A protein surface that mixes exposed aromatic rings with many charged side chains poses a double problem: a binder must cover the rings while compensating each polar group it takes away from water. The largely helical site considered here, on N utilization substance protein B from Lihuaxuella thermophila, was such a surface. All structures and binding effects described were predicted by computation, and none was measured.

The target sequence was: MMSRRTARETAIQTLYQMEFHPEDNDAVIRERGAGLKGPDHTFFLQLVEGVKNHTALIDSVIGRFLKAGWSVERLSSVDRAILRLSVSCSL

The starting binder, an antibody Fv, was: VH: EVKLQESGPSLVKPSQTLSLTCSVTGDGNSKTNWSWIRQFPGNRLEYMGFVLYGGREYYNPSLKSRISITRDTSKNQYYLDLNSVTTEDTAVYYCANGGMSYWGQGTTVTVSS VL: DIELTQSPATLSVTPGNSVSISCRASQSDSKSFYPPNYFWYQQKSHESPRLLIKYGKKQGSGIPSRFSGSGSGTDFTLSINSVETEDLAVYFCQQQVGSIFTFGGGTKLEIK

Modelled complex:
Amino acid sequence: MMSRRTARETAIQTLYQMEFHPEDNDAVIRERGAGLKGPDHTFFLQLVEGVKNHTALIDSVIGRFLKAGWSVERLSSVDRAILRLSVSCSL
Amino acid sequence: EVKLQESGPSLVKPSQTLSLTCSVTGDGNSKTNWSWIRQFPGNRLEYMGFVLYGGREYYNPSLKSRISITRDTSKNQYYLDLNSVTTEDTAVYYCANGGMSYWGQGTTVTVSS
Amino acid sequence: DIELTQSPATLSVTPGNSVSISCRASQSDSKSFYPPNYFWYQQKSHESPRLLIKYGKKQGSGIPSRFSGSGSGTDFTLSINSVETEDLAVYFCQQQVGSIFTFGGGTKLEIK
Repeated sequence: MMSRRTARETAIQTLYQMEFHPEDNDAVIRERGAGLKGPDHTFFLQLVEGVKNHTALIDSVIGRFLKAGWSVERLSSVDRAILRLSVSCSL
Repeated sequence: EVKLQESGPSLVKPSQTLSLTCSVTGDGNSKTNWSWIRQFPGNRLEYMGFVLYGGREYYNPSLKSRISITRDTSKNQYYLDLNSVTTEDTAVYYCANGGMSYWGQGTTVTVSS
Repeated sequence: DIELTQSPATLSVTPGNSVSISCRASQSDSKSFYPPNYFWYQQKSHESPRLLIKYGKKQGSGIPSRFSGSGSGTDFTLSINSVETEDLAVYFCQQQVGSIFTFGGGTKLEIK
């Protein structure tokens, strides 16, 4: 069963989209999650809200792993979304 | 209430750089993106690019070699530089927030010798 | 390289009737990991564009309920139920896929 994979993919897409629509974060989360049911929807919310609520800590951790001269804001929005989710899941 | 206002020259000569400023007043700019859009004669809209809250810039590929979008957060101002303009760059230039729910009034720029 | 085609280019309608404006993308969003987003804007003469519909179907702030959006894949529709005289404007669709934002060519709505 690959239900957790779908929730993770949807979470990455959501975190990515939130960067382009910062005024609409709750609406973006609601719209992206609408097709998920039960435990998949719960897991999706845990992932996205976990990153949203702890972004500063997560970005601080990411910054420690970047090469000299790089910062989190220099990443592509896709790479930032993936790294934020990965770090959030490791904490 | 967020308000945006474009300013800059209304006439620019071919081959020069078009430089515009977007001044933002009101709340809502702390975690938002700012975009530049232009509208050509005949109503066609073109998304030019934007700067994210964190400072990363994204540009329309058709303009990538000529465009720069920068900001001065201490003045709450956002800037457009478009290099090597031609008459085809004649348009109304707008700034807008990332969700495009707030647009400036637009400034008309004519590129003519 | 996505093109958005709006149809019709011009539409004339009597107040009280309903209309639909079509927006079609040249490529399916199934080729991209990033799902597309669709937006509709209204622009009255000598005004800046005004956001009507976001994410294909969600009304913008303060937008009358007679404006609605629908569609999926590469085909999207703006519907205006019971058109009013103040709806005289040009209507634009816009697609976002990732960092790429593309506007449609516009549809001019005329009121009789």

Numbering is sequential along each chain. Binder residues carry the prefix VH or VL, and unprefixed residues belong to the target.

Round 1 tested VH N33H + VL F33Y. The asparagine had hydrogen-bonded to the E19 backbone and rested on P22, while the phenylalanine lay against I12 and Q13. With this pair, predicted binding suffered. No reliable pose emerged, and neither edit could be blamed alone.

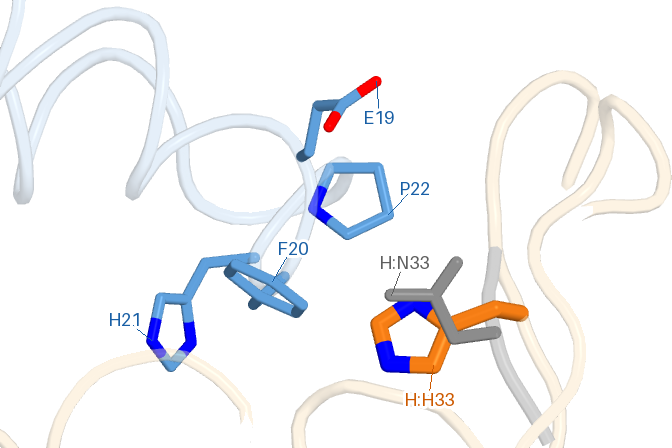
VH N33H is shown near E19, F20, H21 and P22, with the old side chain gray, the new one orange and target residues blue. In every panel, a dashed line is a polar contact in that particular model; some don't hold up in repeat predictions, and the text doesn't count them.

Round 2 made VL Y55D, replacing a tyrosine that touched H21, D24, A27 and V28 and hydrogen-bonded to D24. The predicted consequence was greatly weakened binding. The variant could not be placed with confidence, but aspartate probably both surrendered the ring's broad contact and repelled D24.

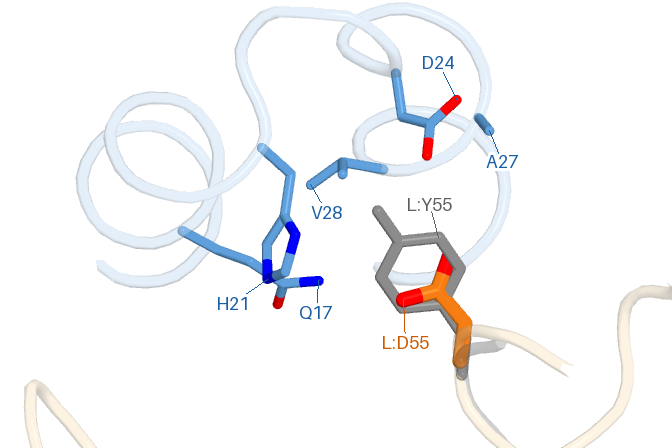
VL Y55D is laid onto the earlier pose near H21, D24, A27 and V28.

Round 3 combined VH G54P + VL P35Y. The glycine had grazed E73, and the proline had sat against Q13 and R32. Modelled with the target, the variant seemed a weaker binder. Its pose was uncertain, though either adding or removing a proline could have reshaped a loop.

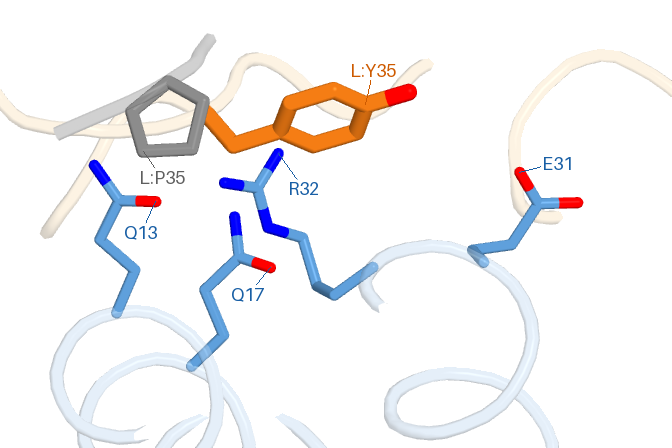
VL P35Y is shown with Q13, Q17, E31 and R32.

Round 4 tried VL K54E + VL S99A. The lysine had formed a salt bridge with D24; the serine touched F20 and bonded to Y16 through its own backbone. Incorporating both was predicted to reduce affinity sharply. No dependable pose resulted. Charge reversal beside D24 was a plausible cause, although it was not tested alone.

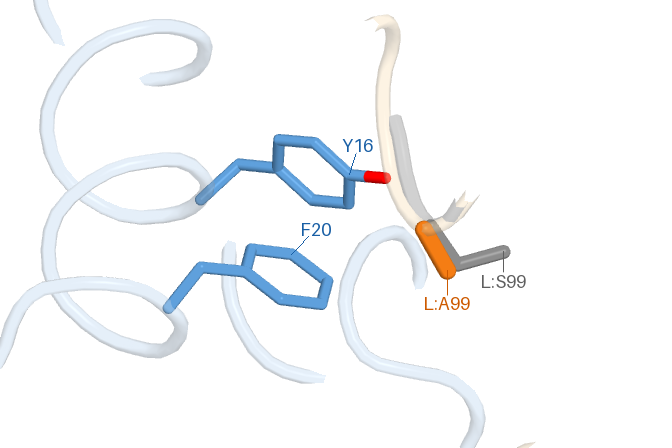
VL S99A is laid onto the earlier pose beside Y16 and F20.

Round 5 paired VH G98S + VL S99Y, changing that same serine and a glycine that skimmed F20 and E23. Introduced together, they gave a computed affinity that was roughly conserved, and were not kept. The new serine bonded to the F20 backbone and the tyrosine touched F20. Losing the Y16 bond, a VH T32 bond to E23 and the VH N33 contact with P22 may have offset any gain.

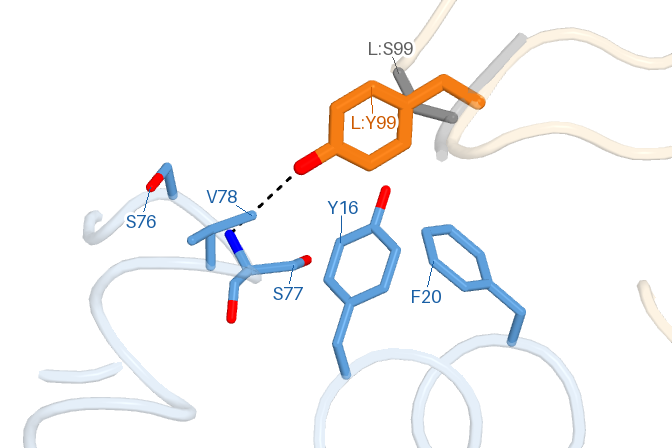
VL S99Y is shown with Y16, F20, S76, S77 and V78.

Round 6 made VH R56G, removing an arginine that bonded to the R74 backbone and lay along L75 and S76. Here, predicted binding suffered. The pose was unresolved, but glycine presumably could not replace those side-chain contacts.

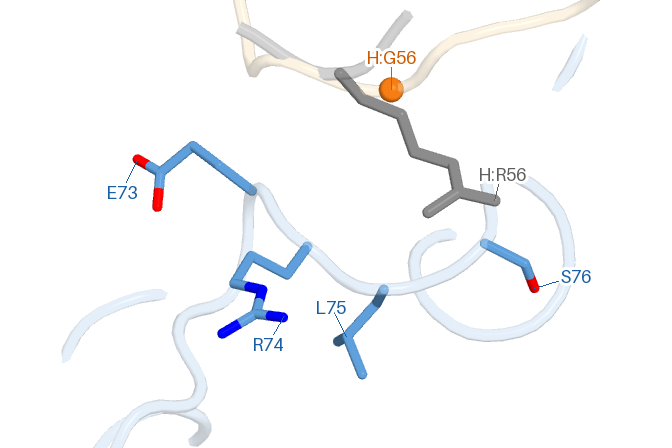
VH R56G is shown with E73, R74, L75 and S76.

Round 7 tested VL G98S at a glycine in faint contact with Y16 and F20. The modelled consequence was essentially preserved binding, so the starting design remained the running best. Serine hydrogen-bonded to Y16, and VL F33 reached E9. The new bond perhaps only replaced one to water.

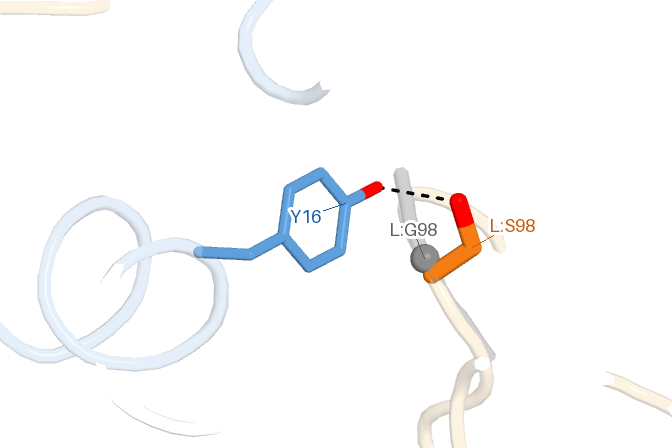
VL G98S is shown beside Y16.

Round 8 made VL N37D, where asparagine had hydrogen-bonded to Q17. Modelled in the complex, this variant appeared a much stronger binder and became the running best. Aspartate kept the Q17 bond and added a salt bridge with R32. Elsewhere, VH N33 gained a bond to the F20 backbone and VL Q96 one to Q17, while VL Y34 left V78. The likely advantage was a complementary charge supplied with almost no change in shape.

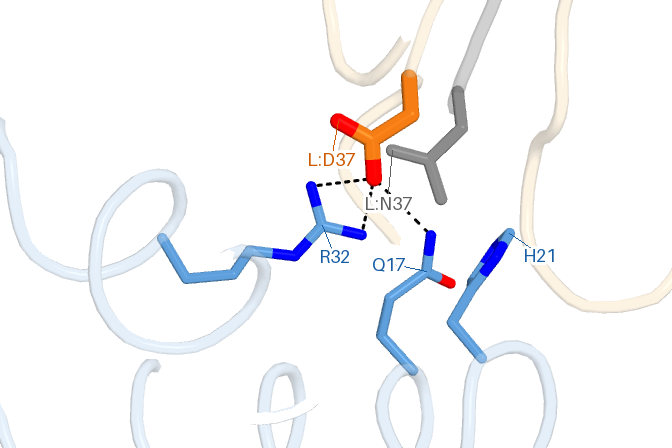
VL N37D is shown with Q17, H21 and R32.

Round 9 tried VH L52M on this new background, at a leucine resting against F20. Incorporating it was expected to reduce affinity. Methionine lay against E19 instead, VL F101 also lost F20, and VL Q96 lost its Q17 bond. Poorer coverage of the F20 ring probably outweighed new VL Y34 contacts with Q13 and V78.

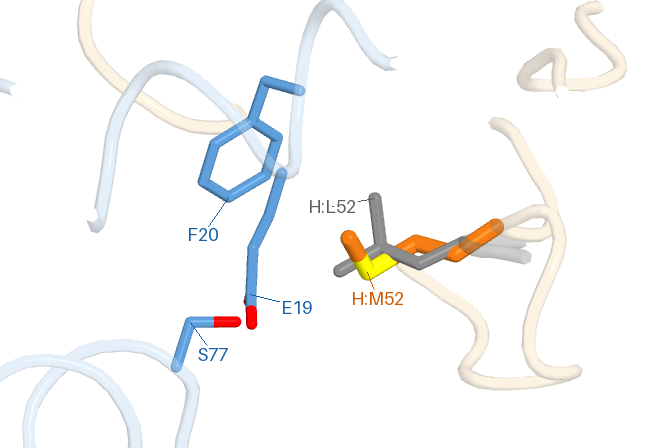
VH L52M is shown with E19, F20 and S77.

Round 10 combined VH G54M + VL K58I. The glycine had scarcely reached E73, and the lysine stood near the similarly charged R30. Together the edits gave an improved predicted affinity, and both were carried forward. Methionine spread across E19, E73 and R80, neighbouring VH Y53 settled against E19 and P22, and isoleucine brushed A27 and E31. Added packing, relieved repulsion or both could have been responsible.

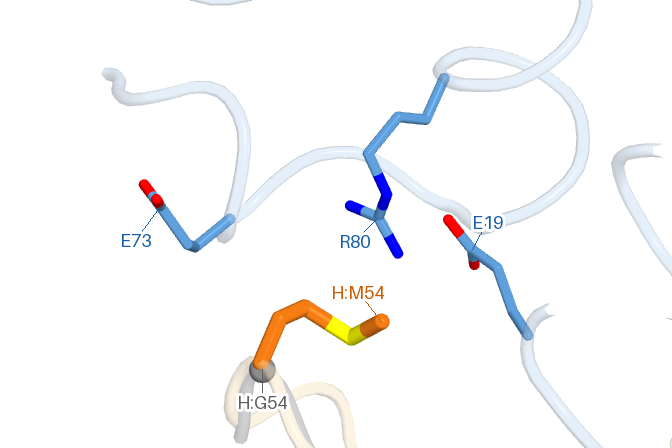
VH G54M is shown with E19, E73 and R80.

Round 11 made VH F50N. This phenylalanine had touched F20 in the starting design but no longer held a consistent contact. With this edit, predicted binding improved, and the variant became the running best. Asparagine only grazed F20, so the contacts did not explain the gain.

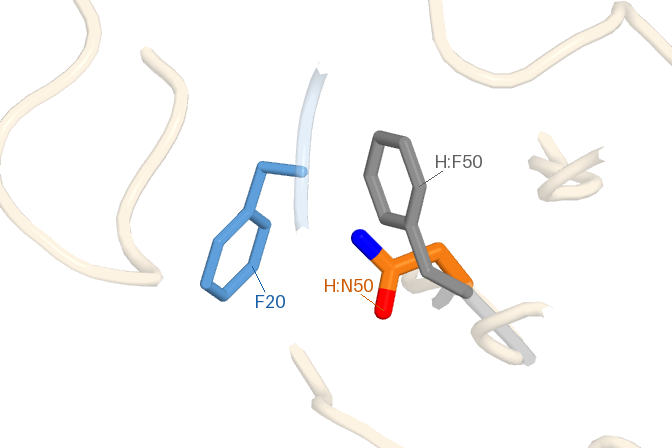
VH F50N is shown beside F20.

Round 12 tested VL G98D at the glycine still skimming Y16 and F20. The computed consequence was weakened binding, although aspartate touched and hydrogen-bonded to Y16 and VL Y34 reached Q13. Serine had earlier bonded to Y16 without penalty, which suggested a cost for drawing a charge out of water with no opposite charge to meet it.

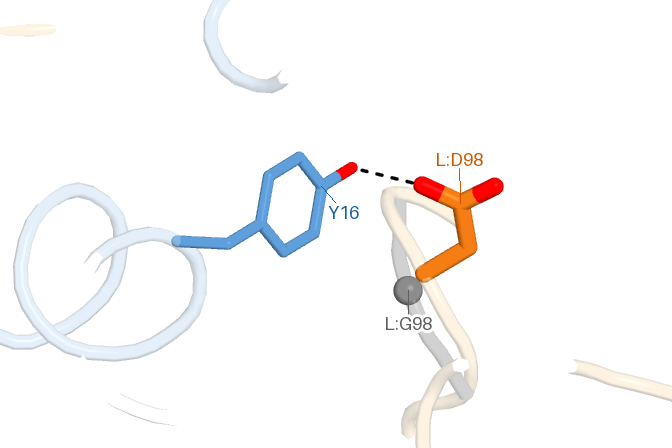
VL G98D is shown beside Y16.

Round 13 paired VH M54F + VL D37E. Methionine had covered E19, E73 and R80, while aspartate engaged Q17 and R32. The modelled variant seemed a weaker binder. Phenylalanine retained methionine's partners, and glutamate kept the salt bridge but lost Q17. VH Y53 left E19 and VH R56 left R74 and S76, though VL Y55 gained E31. Either larger side chain might have disturbed the fit.

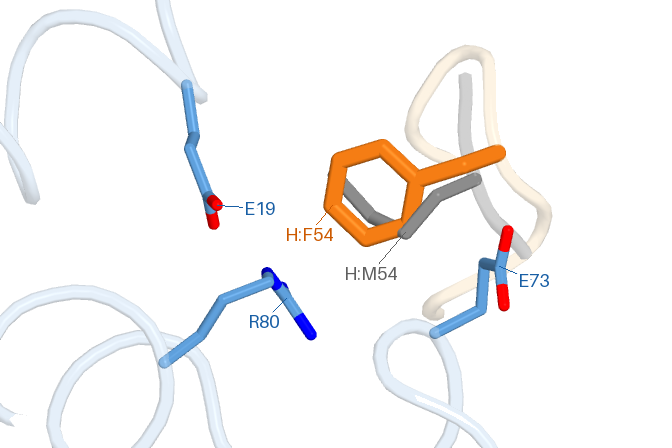
VH M54F is shown with E19, E73 and R80.

Round 14 made VL F39L, replacing a ring that lay against H21. Incorporating leucine was predicted to reduce affinity greatly. It found no lasting contact, VL D37 lost both Q17 and R32, and VL K54 lost its packing against D24, while VL Y55 gained E31. The ring apparently helped position the polar interactions around it.

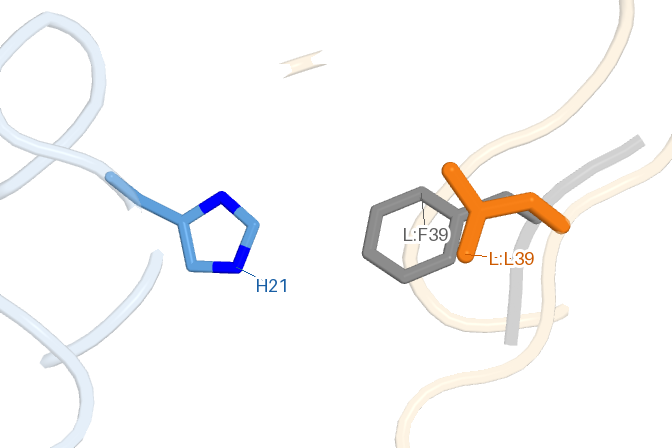
VL F39L is shown beside H21.

Round 15 tried VH N33Y. The asparagine now bonded to the backbones of both E19 and F20 and touched P22. Introduced there, tyrosine gave a severely compromised predicted affinity. It contacted F20 and P22 and kept the F20 bond, but lost the one to E19. A compact amide probably fitted this backbone better than a ring, consistent with the histidine-containing pair in round 1.

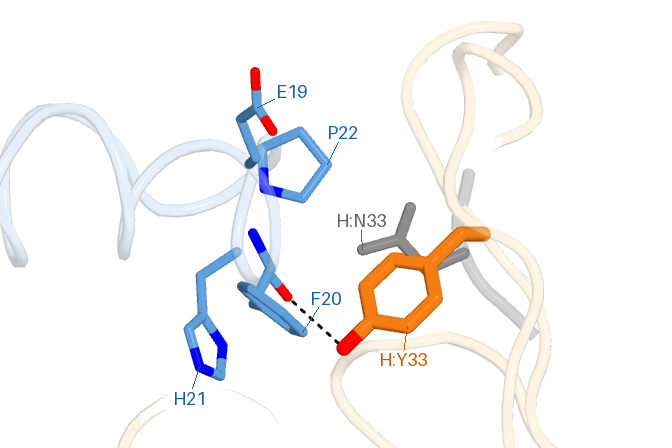
VH N33Y is shown with E19, F20, H21 and P22.

Round 16 tested VH L52N at the leucine covering F20. In this case, predicted binding suffered greatly. Asparagine made only glancing contact with E19, S77 and R80; VH Y53 left E19, VH R56 lost its R74 bond, and VH Y58 lost packing against S77. Taken with the methionine result, this suggested that leucine's branched shape mattered as well as its hydrophobicity.

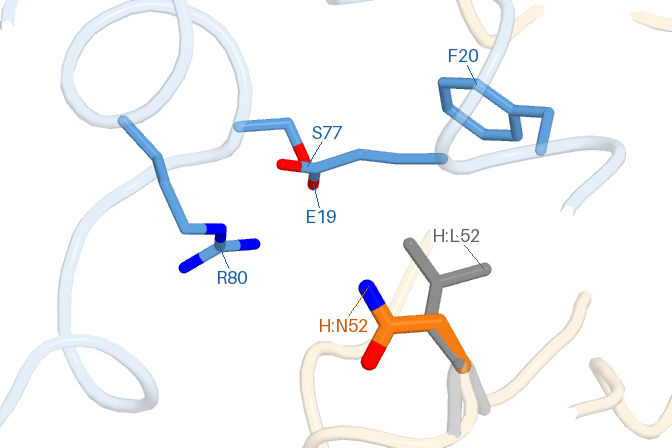
VH L52N is shown with E19, F20, S77 and R80.

Round 17 applied VH R56G to the running best, whose arginine bonded to the R74 backbone and touched S76. The predicted consequence was again weakened binding. Glycine made no stable contact, and VH Y53 and VH M54 both lost E19, implying that arginine helped hold the whole loop against the target.

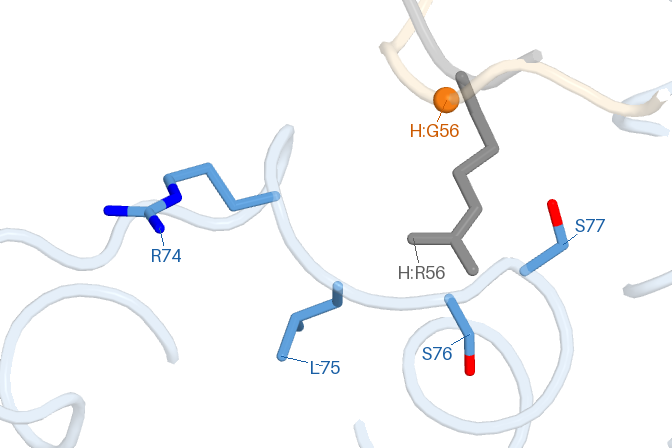
VH R56G is shown with R74, L75, S76 and S77.

The best design overall came from round 11. It carried VH F50N + VH G54M + VL N37D + VL K58I, had a confidently modelled interface, and was predicted to bind far better than the start.

Its sequence was: VH: EVKLQESGPSLVKPSQTLSLTCSVTGDGNSKTNWSWIRQFPGNRLEYMGNVLYMGREYYNPSLKSRISITRDTSKNQYYLDLNSVTTEDTAVYYCANGGMSYWGQGTTVTVSS VL: DIELTQSPATLSVTPGNSVSISCRASQSDSKSFYPPDYFWYQQKSHESPRLLIKYGKIQGSGIPSRFSGSGSGTDFTLSINSVETEDLAVYFCQQQVGSIFTFGGGTKLEIK

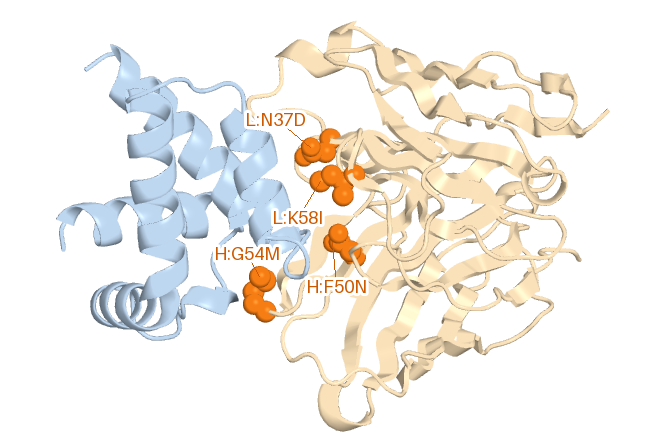
The final complex is shown with the target pale blue, the binder pale orange and the side chains that differ from the start as orange spheres.

The predictions for this target favored closely fitted hydrophobic contacts bordered by matched polar groups. The hydrophobic part rested on leucine at VH 52 against F20 and aromatic rings at VL 39 and VL 55 around H21. The polar part called for aspartate at VL 37 to engage both Q17 and R32, and for asparagine at VH 33 and arginine at VH 56 to bond to the target's backbone. Evidence from paired edits alone also favored methionine at VH 54, an uncharged residue at VL 58 and lysine at VL 54 facing D24. Asparagine was preferred to phenylalanine at VH 50, for no evident reason.

The predictions disfavored acidic side chains near D24 or at VL 98, rings at VH 33, and even conservative replacements of the residues covering F20 and H21. An extra hydrogen bond was not enough by itself, whereas an opposite charge that preserved an existing fit brought the largest predicted gain.